Reading an Antibody Interface on an ACT Domain-Containing Protein

The surface that this binder covers is a mixed patch, built from parts of helices, strands and the loops between them. It offers greasy side chains, a few charged ones, and stretches of exposed backbone. The target is an ACT domain-containing protein from Acidithiobacillus, and the binder is an antibody Fv, made of a heavy chain (VH) and a light chain (VL). Every structure and every outcome below was computed by a predictive model; nothing was measured at the bench. Residues are numbered sequentially along each chain as shown, not by an antibody numbering scheme.

Target sequence: MDSLDCDALPEQIITLIVRDEPGTLFLISSVFSNRGISMRSIHLHEEPVLRHGLSCTRLVIRFFGEDGRKKIISRLLSRLDCVIESSVSG

Starting binder sequence: VH: QVQLVQSGAEVKKPGSSVKVSCKASGGTFNTYSVSWVRQAPGQGLEWMGRIYPLISMANYAQKFQGRVTITADKSTSTAYMELSSLRSEDTAVYYCARGDKDEESPIYTGGLVVWGQGTAVTVSS VL: DIQMTQSPSSLSASVGDRVTITCRASQSIYKGLSWYQQKPGKAPKLLIYAASSLQSGVPSRFSGSGSGTDFTLTITSLQPEDFATYYCQQVDKFPYTFGQGTKVEIK

Modelled complex:
């Protein structure tokens, strides 16, 4: 019922394909935390996804922010070596 | 074009510690994990652990838990590996290594593309 | 930990020979395998990533194949600079273990 913090900004969705290794979620969440962004949700899909022959995990992340902010976050996430793909199509 | 330069050779006594440095230049430091790999004389490669400098998170192979500490200094783009309670069987060349994405290898697949030159550590009384 | 077993431990070959080296994982690593070449006194050099992809700058006489648990590195026409020790490494599941190595020597 209380929507004051969220109403001014659109909901953004980023989908990642990542390597399944210790600390991957911590790395990804740190990118958001360093920018002062609270994630609304993180959904980790149990079914492995193969990319380039590697066993990977799909993550879906929701947060409030402008399109420019999503673009910046997606770029920062793509620089992490554990991130194979991001939803921002190149 | 990232390069990894390691500190020089060391001679140590049993029971002491050694700290090897690995300085990165010419590329991104914080967002790539740095792995440490050692090689005893005449032996194969042994993966020890890695650090993710962005968040100072290190993970170790079970064999080295409790004796190895891997750290990073983002301001100098330098990773460190410290091995304590040294024994003669710790005599080895210690390498740092990491992946790299570039125009010809645009996806990081876990391969260690860039290696330091190695640091010989000799443990003897 | 995933154990990586290479075969053979060593081999002797002549320039021009076709050489094959195998690597077996103790459980499926899909295609999460790298191959390295190491010459005495030097750091290892990445040859193949993702089981079959050739690293930039590596001669095309090197090739890799396999998936799951069984992998092969092939050198189709051995050159003088190819006498070295070769290592596989699985990169699918932490910790990222190496095979014990295969030494390729001049006959």
């Amino acid at each position: 019922m209380d929507s004051l913090d969220c109403d001014a900004l659109p909901e953004q969705i980023i989908t990642l394909i990542v390597r399944d290794e210790p600390g991957t979620l911590f790395l990804i969440s740190s990118v958001f935390s360093n920018r002062g962004i609270s994630m609304r949700s993180i959904h980790l899909h149990e079914e492995p996804v193969l990319r380039h022959g590697l066993s990977c995990t799909r993550l879906v992340i929701r947060f409030f922010g402008e399109d420019g902010r999503k673009k910046i976050i997606s770029r920062l996430l793509s620089r992490l070596d554990c991130v194979i793909e991001s939803s921002v199509s190149g | 074009q990232v390069q990894l330069v390691q500190s020089g050779a060391e001679v140590k006594k049993p029971g002491s510690s050694v700290k090897v440095s690995c300085k990165a230049s010419g590329g991104t430091f914080n967002t790539y994990s740095v792995s440490w790999v050692r090689q005893a004389p005449g032996q194969g490669l042994e993966w020890m652990g890695r650090i993710y400098p962005l968040i100072s998170m290190a993970n170790y192979a079970q064999k080295f838990q409790g004796r190895v500490t891997i750290t990073a200094d983002k301001s100098t783009s330098t990773a460190y590996m410290e091995l304590s309670s040294l024994r003669s069987e710790d005599t080895a060349v210690y390498y740092c290594a990491r992946g790299d994405k570039d125009e010809e290898s645009p996806i990081y697949t876990g391969g260690l593309v860039v290696w330091g030159q190695g640091t010989a550590v000799t443990v003897s009384s | 930990d995933i154990q990586m077993t290479q075969s053979p431990s060593s081999l002797s070959a002549s320039v021009g020979d076709r050489v094959t080296i195998t690597c077996r994982a103790s459980q499926s690593i899909y295609k999460g395998l790298s191959w390295y070449q190491q010459k005495p006194g030097k750091a290892p050099k990445l040859l193949i990533y993702a089981a079959s992809s050739l690293q930039s700058g590596v001669p095309s006489r090197f090739s890799g194949s396999g998936s799951g648990t069984d992998f092969t590195l092939t050198i189709t026409s051995l050159q003088p600079e190819d006498f070295a020790t070769y290592y596989c490494q699985q990169v699918d599941k932490f910790p990222y273990t190496f095979g014990q190595g295969t030494k390729v020597e001049i006959k």

In the starting model, the first two heavy-chain loops did much of the polar work. VH Thr31 bonded to target Arg79 and Asp81, and VH Ser33 bonded to Asp81. VH Arg50 formed a salt bridge with target Glu21 and also bonded to the backbone of Pro22. VH Tyr52 and Ile55 lay on target Leu27, with Ile55 also reaching Phe26. In the third heavy-chain loop, Lys101 bonded to the backbone of target Ser78, while Ile107 and Thr109 packed against His52 and Leu54. On the light chain, Tyr30 covered target Leu50 and Ser55, Lys31 met Gly53, Phe94 sat on Pro22, and Tyr96 bonded to Glu21. Each round below made one or two changes to the running best, which was replaced only when a variant was predicted to be better.

Round 1. The changes were VH Thr31 to Gln, in the first loop, and VH Tyr52 to Val, in the second. Once they were made, the binder was predicted to grip the target about as tightly as the running best did, so the starting design stayed in place. Thr31 had bonded to the backbone of target Arg79 and, backbone to backbone, with Asp81; Gln31 lost both bonds but still packed on Arg79 and Leu80. Val52 kept the contact with target Leu27, and VH Ile107 gained one with Ile84. That extra greasy contact may have offset the lost hydrogen bonds, though the pair cannot be separated.

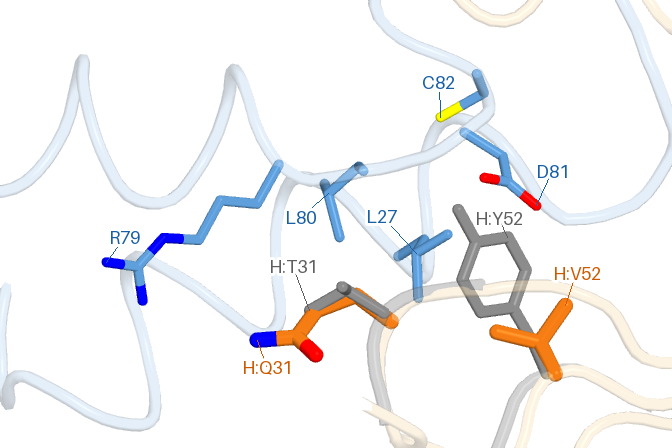
VH Thr31 to Gln and Tyr52 to Val, old side chains in gray and new ones in orange, with target residues Leu27, Arg79, Leu80, Asp81 and Cys82 in blue. Throughout, dashed lines are the polar contacts of just the one model drawn; the text follows the consensus of the predictions, so the two can differ.

Round 2. The changes were VH Thr31 to Ser and VL Asp92 to Pro, the latter in the third light-chain loop. In this binder, the pair was predicted to reduce binding, and the running best was kept. Thr31 held the same bonds to target Arg79 and Asp81 as before, while Asp92 only grazed Ser55. The variant's placement was too uncertain to show what replaced those contacts. Serine keeps threonine's hydroxyl but is smaller, and proline is rigid and uncharged; either change may have contributed.

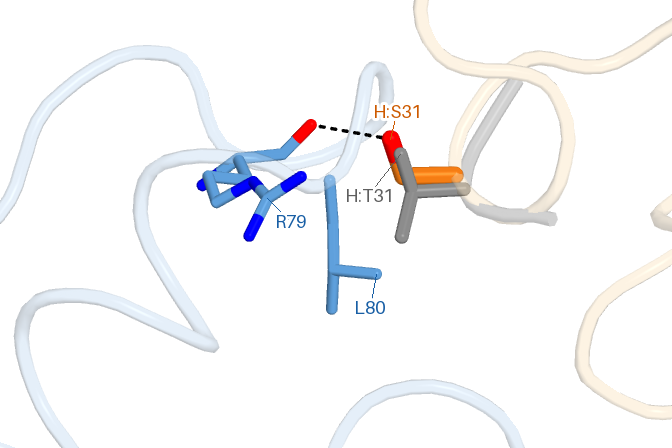
VH Thr31 to Ser, shown with target residues Arg79 and Leu80.

Round 3. The changes were VH Leu54 to Ile, in the second heavy-chain loop, and VL Ala50 to Val, in the second light-chain loop. Set against the target, this variant was predicted to show no change in affinity, and the running best stood. Both original residues had made only light contact, Leu54 with target Ser30 and Leu80, and Ala50 with His52. Ile54 now packed on target Leu27 and Val50 on target Leu54, but VH Thr31 lost its bond to the backbone of Arg79. The greasy gains were probably balanced by that polar loss.

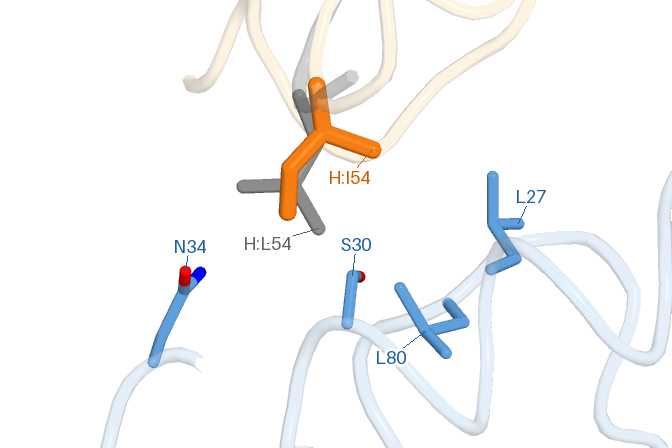
VH Leu54 to Ile, shown with target residues Leu27, Ser30, Asn34 and Leu80.

Round 4. The changes were VH Ser33 to Met, in the first loop, and VH Lys101 to Glu, in the third. When both were put into the binder, predicted affinity for the target fell by a large margin, and the running best was kept. Ser33 had bonded to target Asp81 through both its backbone and its side chain, and Lys101 had bonded to the backbone of Ser78. No reliable placement was predicted for the variant. Methionine cannot supply serine's side-chain hydrogen bond, and glutamate reverses lysine's charge, so both changes are plausible causes.

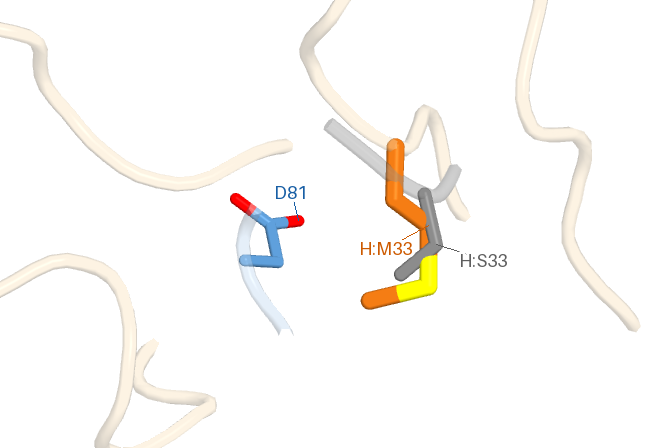
VH Ser33 to Met, shown with target residue Asp81.

Round 5. The changes were VH Thr31 to His and VH Lys101 to Tyr. Once they were made, the binder was predicted to grip the target more loosely than the running best did, which therefore stayed. The contacts at stake were Thr31's bonds to target Arg79 and Asp81 and Lys101's bond to the backbone of Ser78. The model gave no dependable view of what His31 and Tyr101 did instead. Histidine is bulkier than threonine, and tyrosine lacks lysine's positive charge; the round does not say which mattered more.

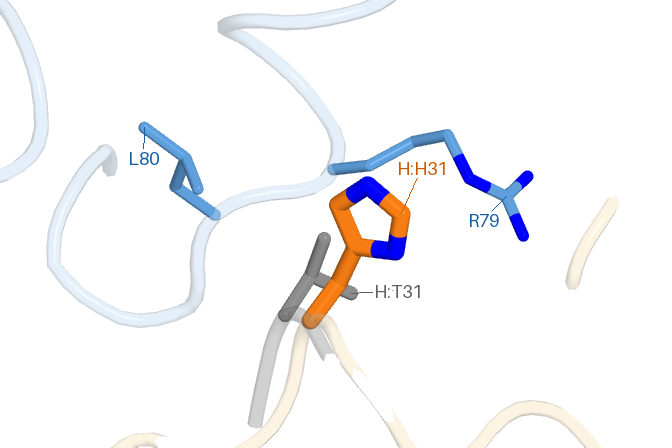
VH Thr31 to His, shown with target residues Arg79 and Leu80.

Round 6. The single change was VH Tyr52 to Leu, in the second heavy-chain loop. In this binder, it was predicted to boost binding, and the variant became the running best. Tyr52 had packed on target Leu27; Leu52 kept that contact and added one with Gly23. A wholly greasy side chain probably suits this spot better than one carrying a polar hydroxyl. Since nothing else was changed, the predicted gain belongs to this residue.

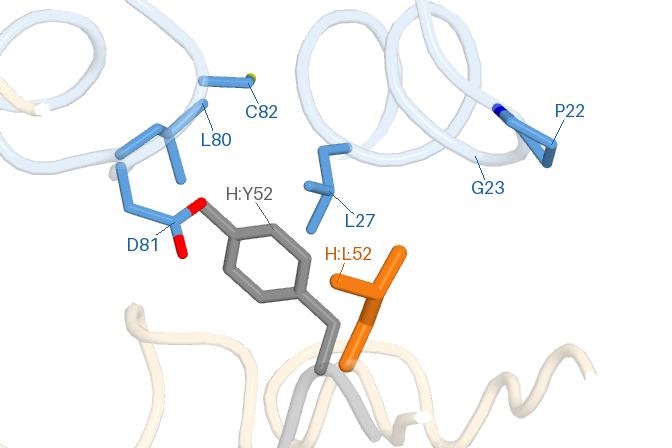
VH Tyr52 to Leu, shown with target residues Pro22, Gly23, Leu27, Leu80, Asp81 and Cys82.

Round 7. The single change was VL Tyr96 to Asp, in the third light-chain loop. Set against the target, this variant was predicted to show no change in affinity, and the running best was not replaced. Tyr96 had made a hydrogen bond to target Glu21, whereas Asp96 placed a second negative charge near it. Like charges repel, so a loss would have been a fair guess. The contacts do not explain why none was predicted.

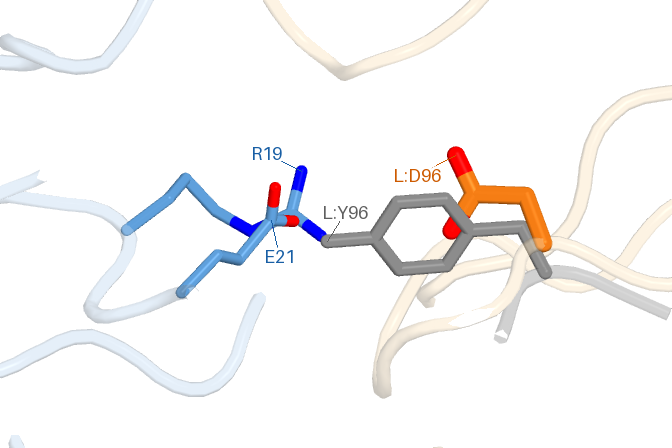
VL Tyr96 to Asp, shown with target residues Arg19 and Glu21.

Round 8. The changes were VH Ser33 to Lys and VL Asp92 to Thr. When both were put into the binder, predicted affinity for the target fell by a large margin, and the running best was kept. On paper the contacts looked rich: Lys33 formed salt bridges with target Glu21 and Asp81 and kept the backbone bond to Asp81. VH Tyr108 gained a bond to Arg19 and packing on Ile84, while VH Thr109 lost its packing on Leu54. Thr92 made only light contact, as Asp92 had. These contacts do not account for so large a drop; lysine may simply be too big for serine's place.

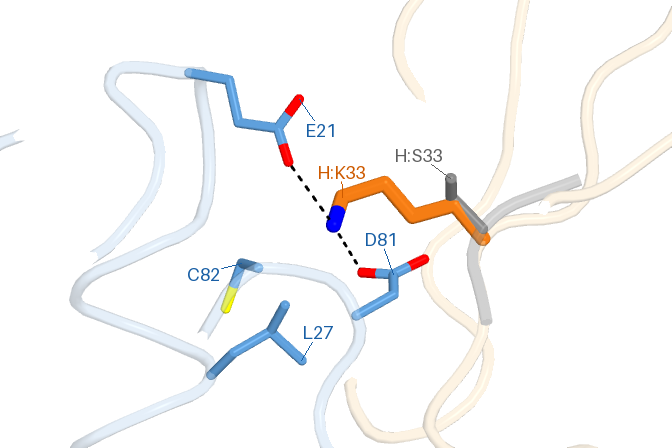
VH Ser33 to Lys, shown with target residues Glu21, Leu27, Asp81 and Cys82.

Round 9. The changes were VH Ser33 to Asp and VH Leu54 to Asn. Once they were made, the binder was predicted to grip the target far more loosely than the running best did, so that design stayed. Ser33 had its two bonds to target Asp81, and in the running best VH Leu54 packed on Leu27. The variant's own contacts could not be placed with confidence. Aspartate would bring a negative charge towards Asp81, and asparagine is polar where leucine met a greasy neighbor; both may have hurt.

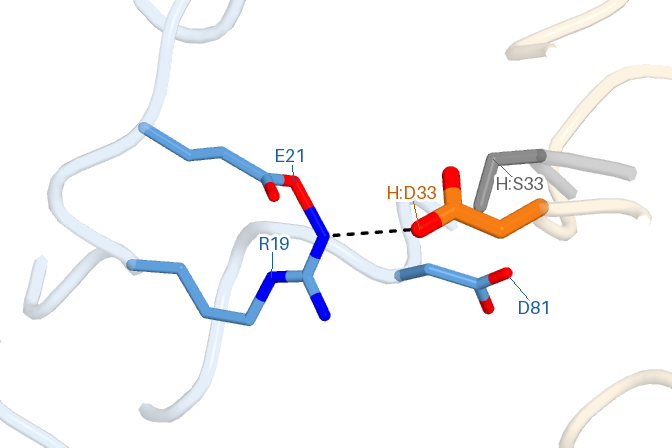
VH Ser33 to Asp, shown with target residues Arg19, Glu21 and Asp81.

Round 10. The changes were VH Leu52 to Thr and VL Tyr30 to Asn, the latter in the first light-chain loop. In this binder, the pair was predicted to reduce binding, and the running best was retained. Thr52 still touched target Leu27 but lost Gly23; Asn30 still touched Leu50 but lost Ser55. VL Asp92 picked up a bond to the backbone of Ser55, which evidently did not make up the difference. Both new side chains are smaller and more polar, so lost greasy contact is a likely reason, shared between them.

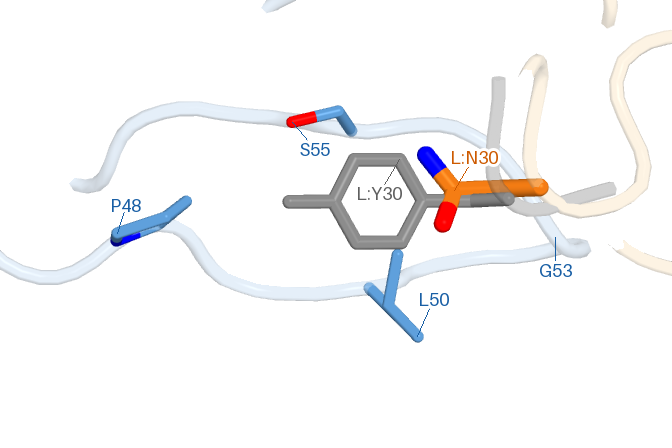
VL Tyr30 to Asn, shown with target residues Pro48, Leu50, Gly53 and Ser55.

Round 11. The changes were VH Ile55 to Ala and VH Asn59 to Gly, both on the second heavy-chain loop. Set against the target, this variant was predicted to show a loss in affinity, and the running best held its place. Ala55 still lay on target Phe26 and Leu27, but with a much smaller side chain. Gly59 gave up Asn59's light touch on Pro22. VH Met57 shifted from Gly23 to Phe26, and VL Asp92 gained hydrogen bonds to Ser55. The shrunken greasy surface at position 55 may be the main cost, though the pairing leaves that unproven.

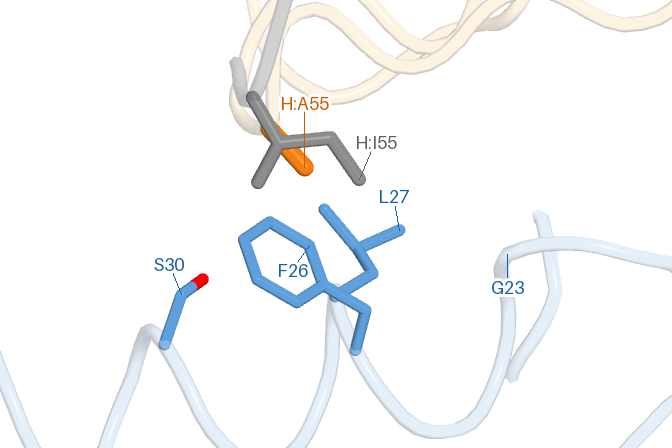
VH Ile55 to Ala, shown with target residues Gly23, Phe26, Leu27 and Ser30.

Round 12. The changes were VH Met57 to Phe, in the second loop, and VH Gly110 to Phe, in the third. When both were put into the binder, predicted affinity for the target rose, and the variant became the running best. Phe57 covered target Pro22 as well as Gly23. Phe110 packed on Arg19, Leu54 and Ile84, where Gly110 had only grazed Arg19. VL Ala50 now met Leu54 and VL Tyr96 met Arg19, while VH Leu52, Tyr108 and Thr109 each lost a packing contact. Two large aromatic rings probably buried more of the surface, but the gain belongs to the pair.

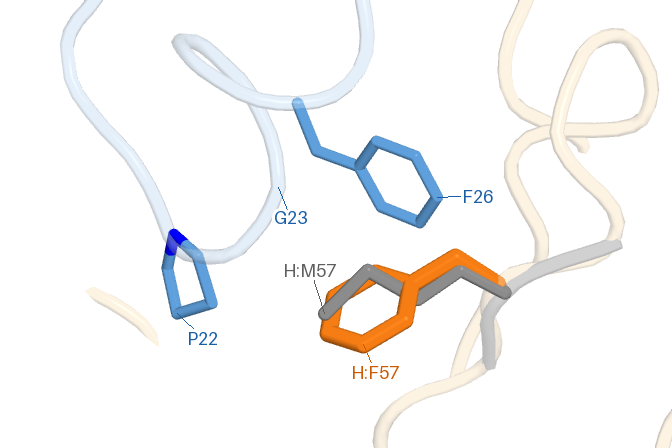
VH Met57 to Phe, shown with target residues Pro22, Gly23 and Phe26.

Round 13. The changes were VH Phe57 to Gln and VH Gly111 to Ala. Once they were made, the binder was predicted to grip the target more tightly than the running best did, and it took over that role. Gln57 only brushed target Pro22, Gly23 and Phe26, and position 111 had no lasting contact before or after. The improvement showed up in the neighbors: VH Leu52 regained Leu27, VH Pro106 reached Ile84, and VH Phe110 added Cys56. The large ring at position 57 was apparently not needed, but the contacts do not reveal how the two changes shared the benefit.

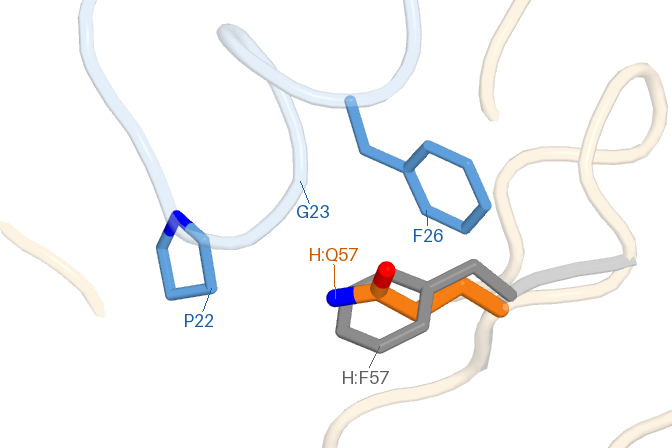
VH Phe57 to Gln, shown with target residues Pro22, Gly23 and Phe26.

Round 14. The changes were VH Ile107 to Tyr and VH Phe110 to Gln, both in the third heavy-chain loop. In this binder, the pair was predicted to reduce binding by a large margin, and the running best was kept. Ile107 had packed on target His52 and Leu54, and Phe110 on Arg19, Leu54, Cys56 and Ile84. The variant did not settle into a trustworthy position. Both changes put polar groups where greasy side chains had been, a likely reason that cannot be divided between them.

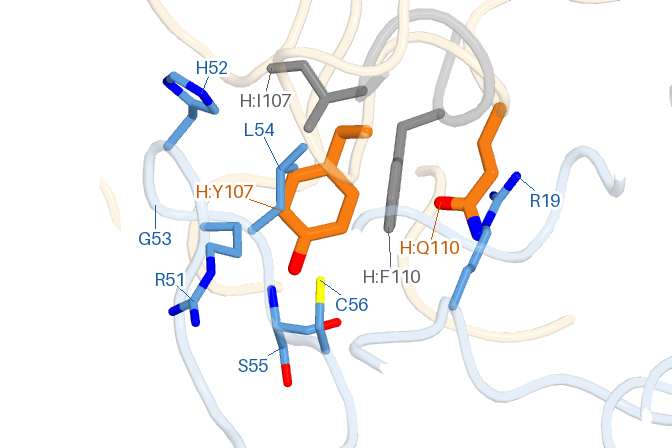
VH Ile107 to Tyr and Phe110 to Gln, the variant laid onto the earlier design's pose, with target residues Arg19, Arg51, His52, Gly53, Leu54, Ser55 and Cys56.

Round 15. The changes were VL Tyr30 to Asp and VL Tyr96 to Trp. Set against the target, this variant was predicted to show a large loss in affinity, and the running best stayed. Tyr30 had packed on target Leu50 and Ser55; Tyr96 had packed on Arg19 and bonded to Glu21. How the new residues sat could not be judged from the model. Aspartate is small and charged, a poor substitute for an aromatic ring against leucine, but the tryptophan may also have contributed.

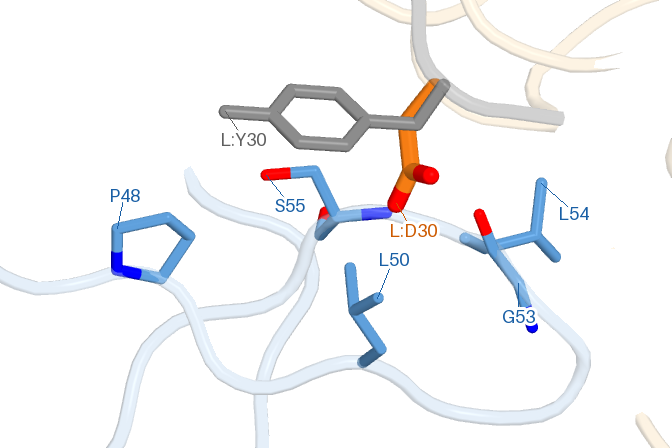
VL Tyr30 to Asp, the variant laid onto the earlier design's pose, with target residues Pro48, Leu50, Gly53, Leu54 and Ser55.

Round 16. The single change was VH Arg50 to Met, at the start of the second loop. When it was put into the binder, predicted affinity for the target fell by a large margin, and the running best was kept. Arg50 had formed the salt bridge with target Glu21 and the hydrogen bond to the backbone of Pro22. Methionine is uncharged and can make neither, which probably explains the loss, although the variant's own placement was unclear. With no second change involved, the cost can be assigned to this position.

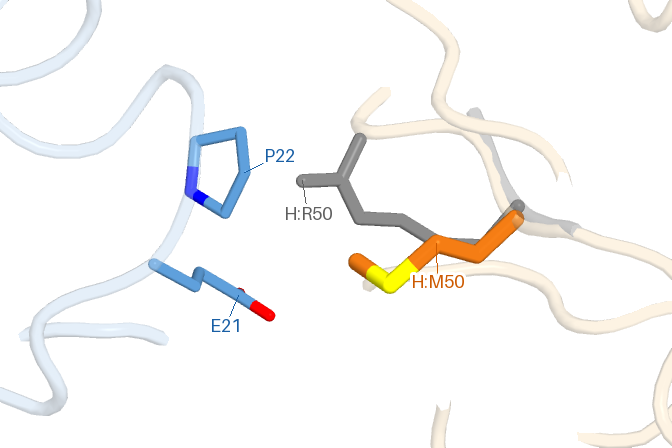
VH Arg50 to Met, the variant laid onto the earlier design's pose, with target residues Glu21 and Pro22.

Round 17. The single change was VH Ser33 to Ala. Once it was made, the binder was predicted to grip the target more loosely than the running best did, which remained in place. Ala33 kept the backbone bond to target Asp81 but lost the one made by serine's side chain. VH Pro106 also lost Ile84, and VH Phe110 lost Cys56. The missing hydroxyl is the likely root of the loss, and here serine's role was tested alone.

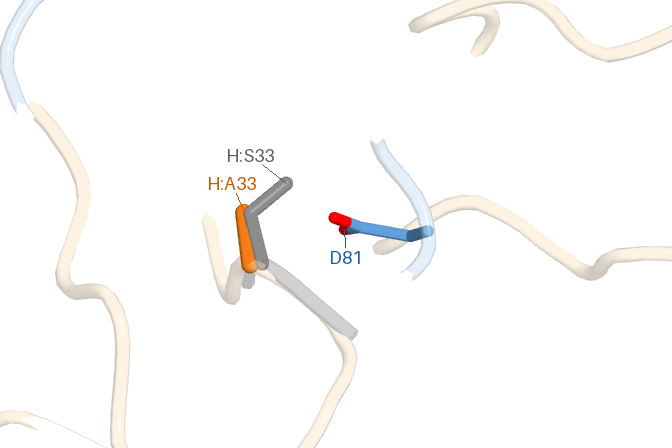
VH Ser33 to Ala, shown with target residue Asp81.

The overall best was the design from round 13. It differs from the start by VH Tyr52 to Leu, Met57 to Gln, Gly110 to Phe and Gly111 to Ala, and it was predicted to bind far better than the starting design, with a confidently modelled interface.

Final binder sequence: VH: QVQLVQSGAEVKKPGSSVKVSCKASGGTFNTYSVSWVRQAPGQGLEWMGRILPLISQANYAQKFQGRVTITADKSTSTAYMELSSLRSEDTAVYYCARGDKDEESPIYTFALVVWGQGTAVTVSS VL: DIQMTQSPSSLSASVGDRVTITCRASQSIYKGLSWYQQKPGKAPKLLIYAASSLQSGVPSRFSGSGSGTDFTLTITSLQPEDFATYYCQQVDKFPYTFGQGTKVEIK

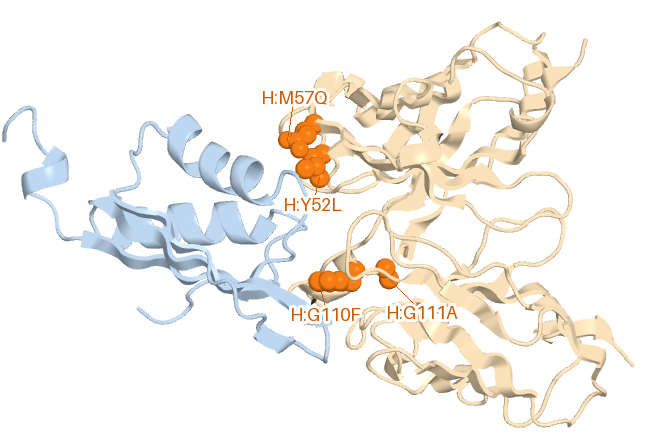
The whole final complex, target in pale blue and binder in pale orange, with the side chains that differ from the start as orange spheres.

What does this target want from a binder? The predictions favor a positive charge at VH position 50, facing target Glu21; losing it alone was very costly. They favor a small, hydroxyl-bearing serine at VH 33, beside target Asp81. Alanine alone was worse there, and Met, Lys and Asp all appeared in pairs that fell badly.

Around target Phe26 and Leu27, they favor greasy side chains. Leucine at VH 52 helped on its own, while Val and Thr, each tested with a partner, brought no gain. Isoleucine at VH 55 looks worth keeping, and VH 54 accepted Ile in a neutral pair but held Asn in a failing one. In the third heavy-chain loop, Phe110 and Ile107 together cover Arg19, His52, Leu54, Cys56 and Ile84 of the target, and making both more polar was very costly.

Some positions remain less settled. Lysine at VH 101 and an aromatic ring at VL 30 seem valuable, since every replacement came in a losing pair. Threonine at VH 31 is a sound default, though Gln was tolerated in a neutral pair. VH 57 looks permissive, and VL 96 accepted Asp alone but held Trp in a pair that failed.

The main things to avoid are removing the charge at VH 50, replacing the serine at VH 33, and putting polar groups in the greasy contacts. Adding negative charge near Glu21 or Asp81 is a reasonable worry, but the neutral result at VL 96 shows that it is not a firm rule. A rich set of contacts is no guarantee either, as lysine at VH 33 showed.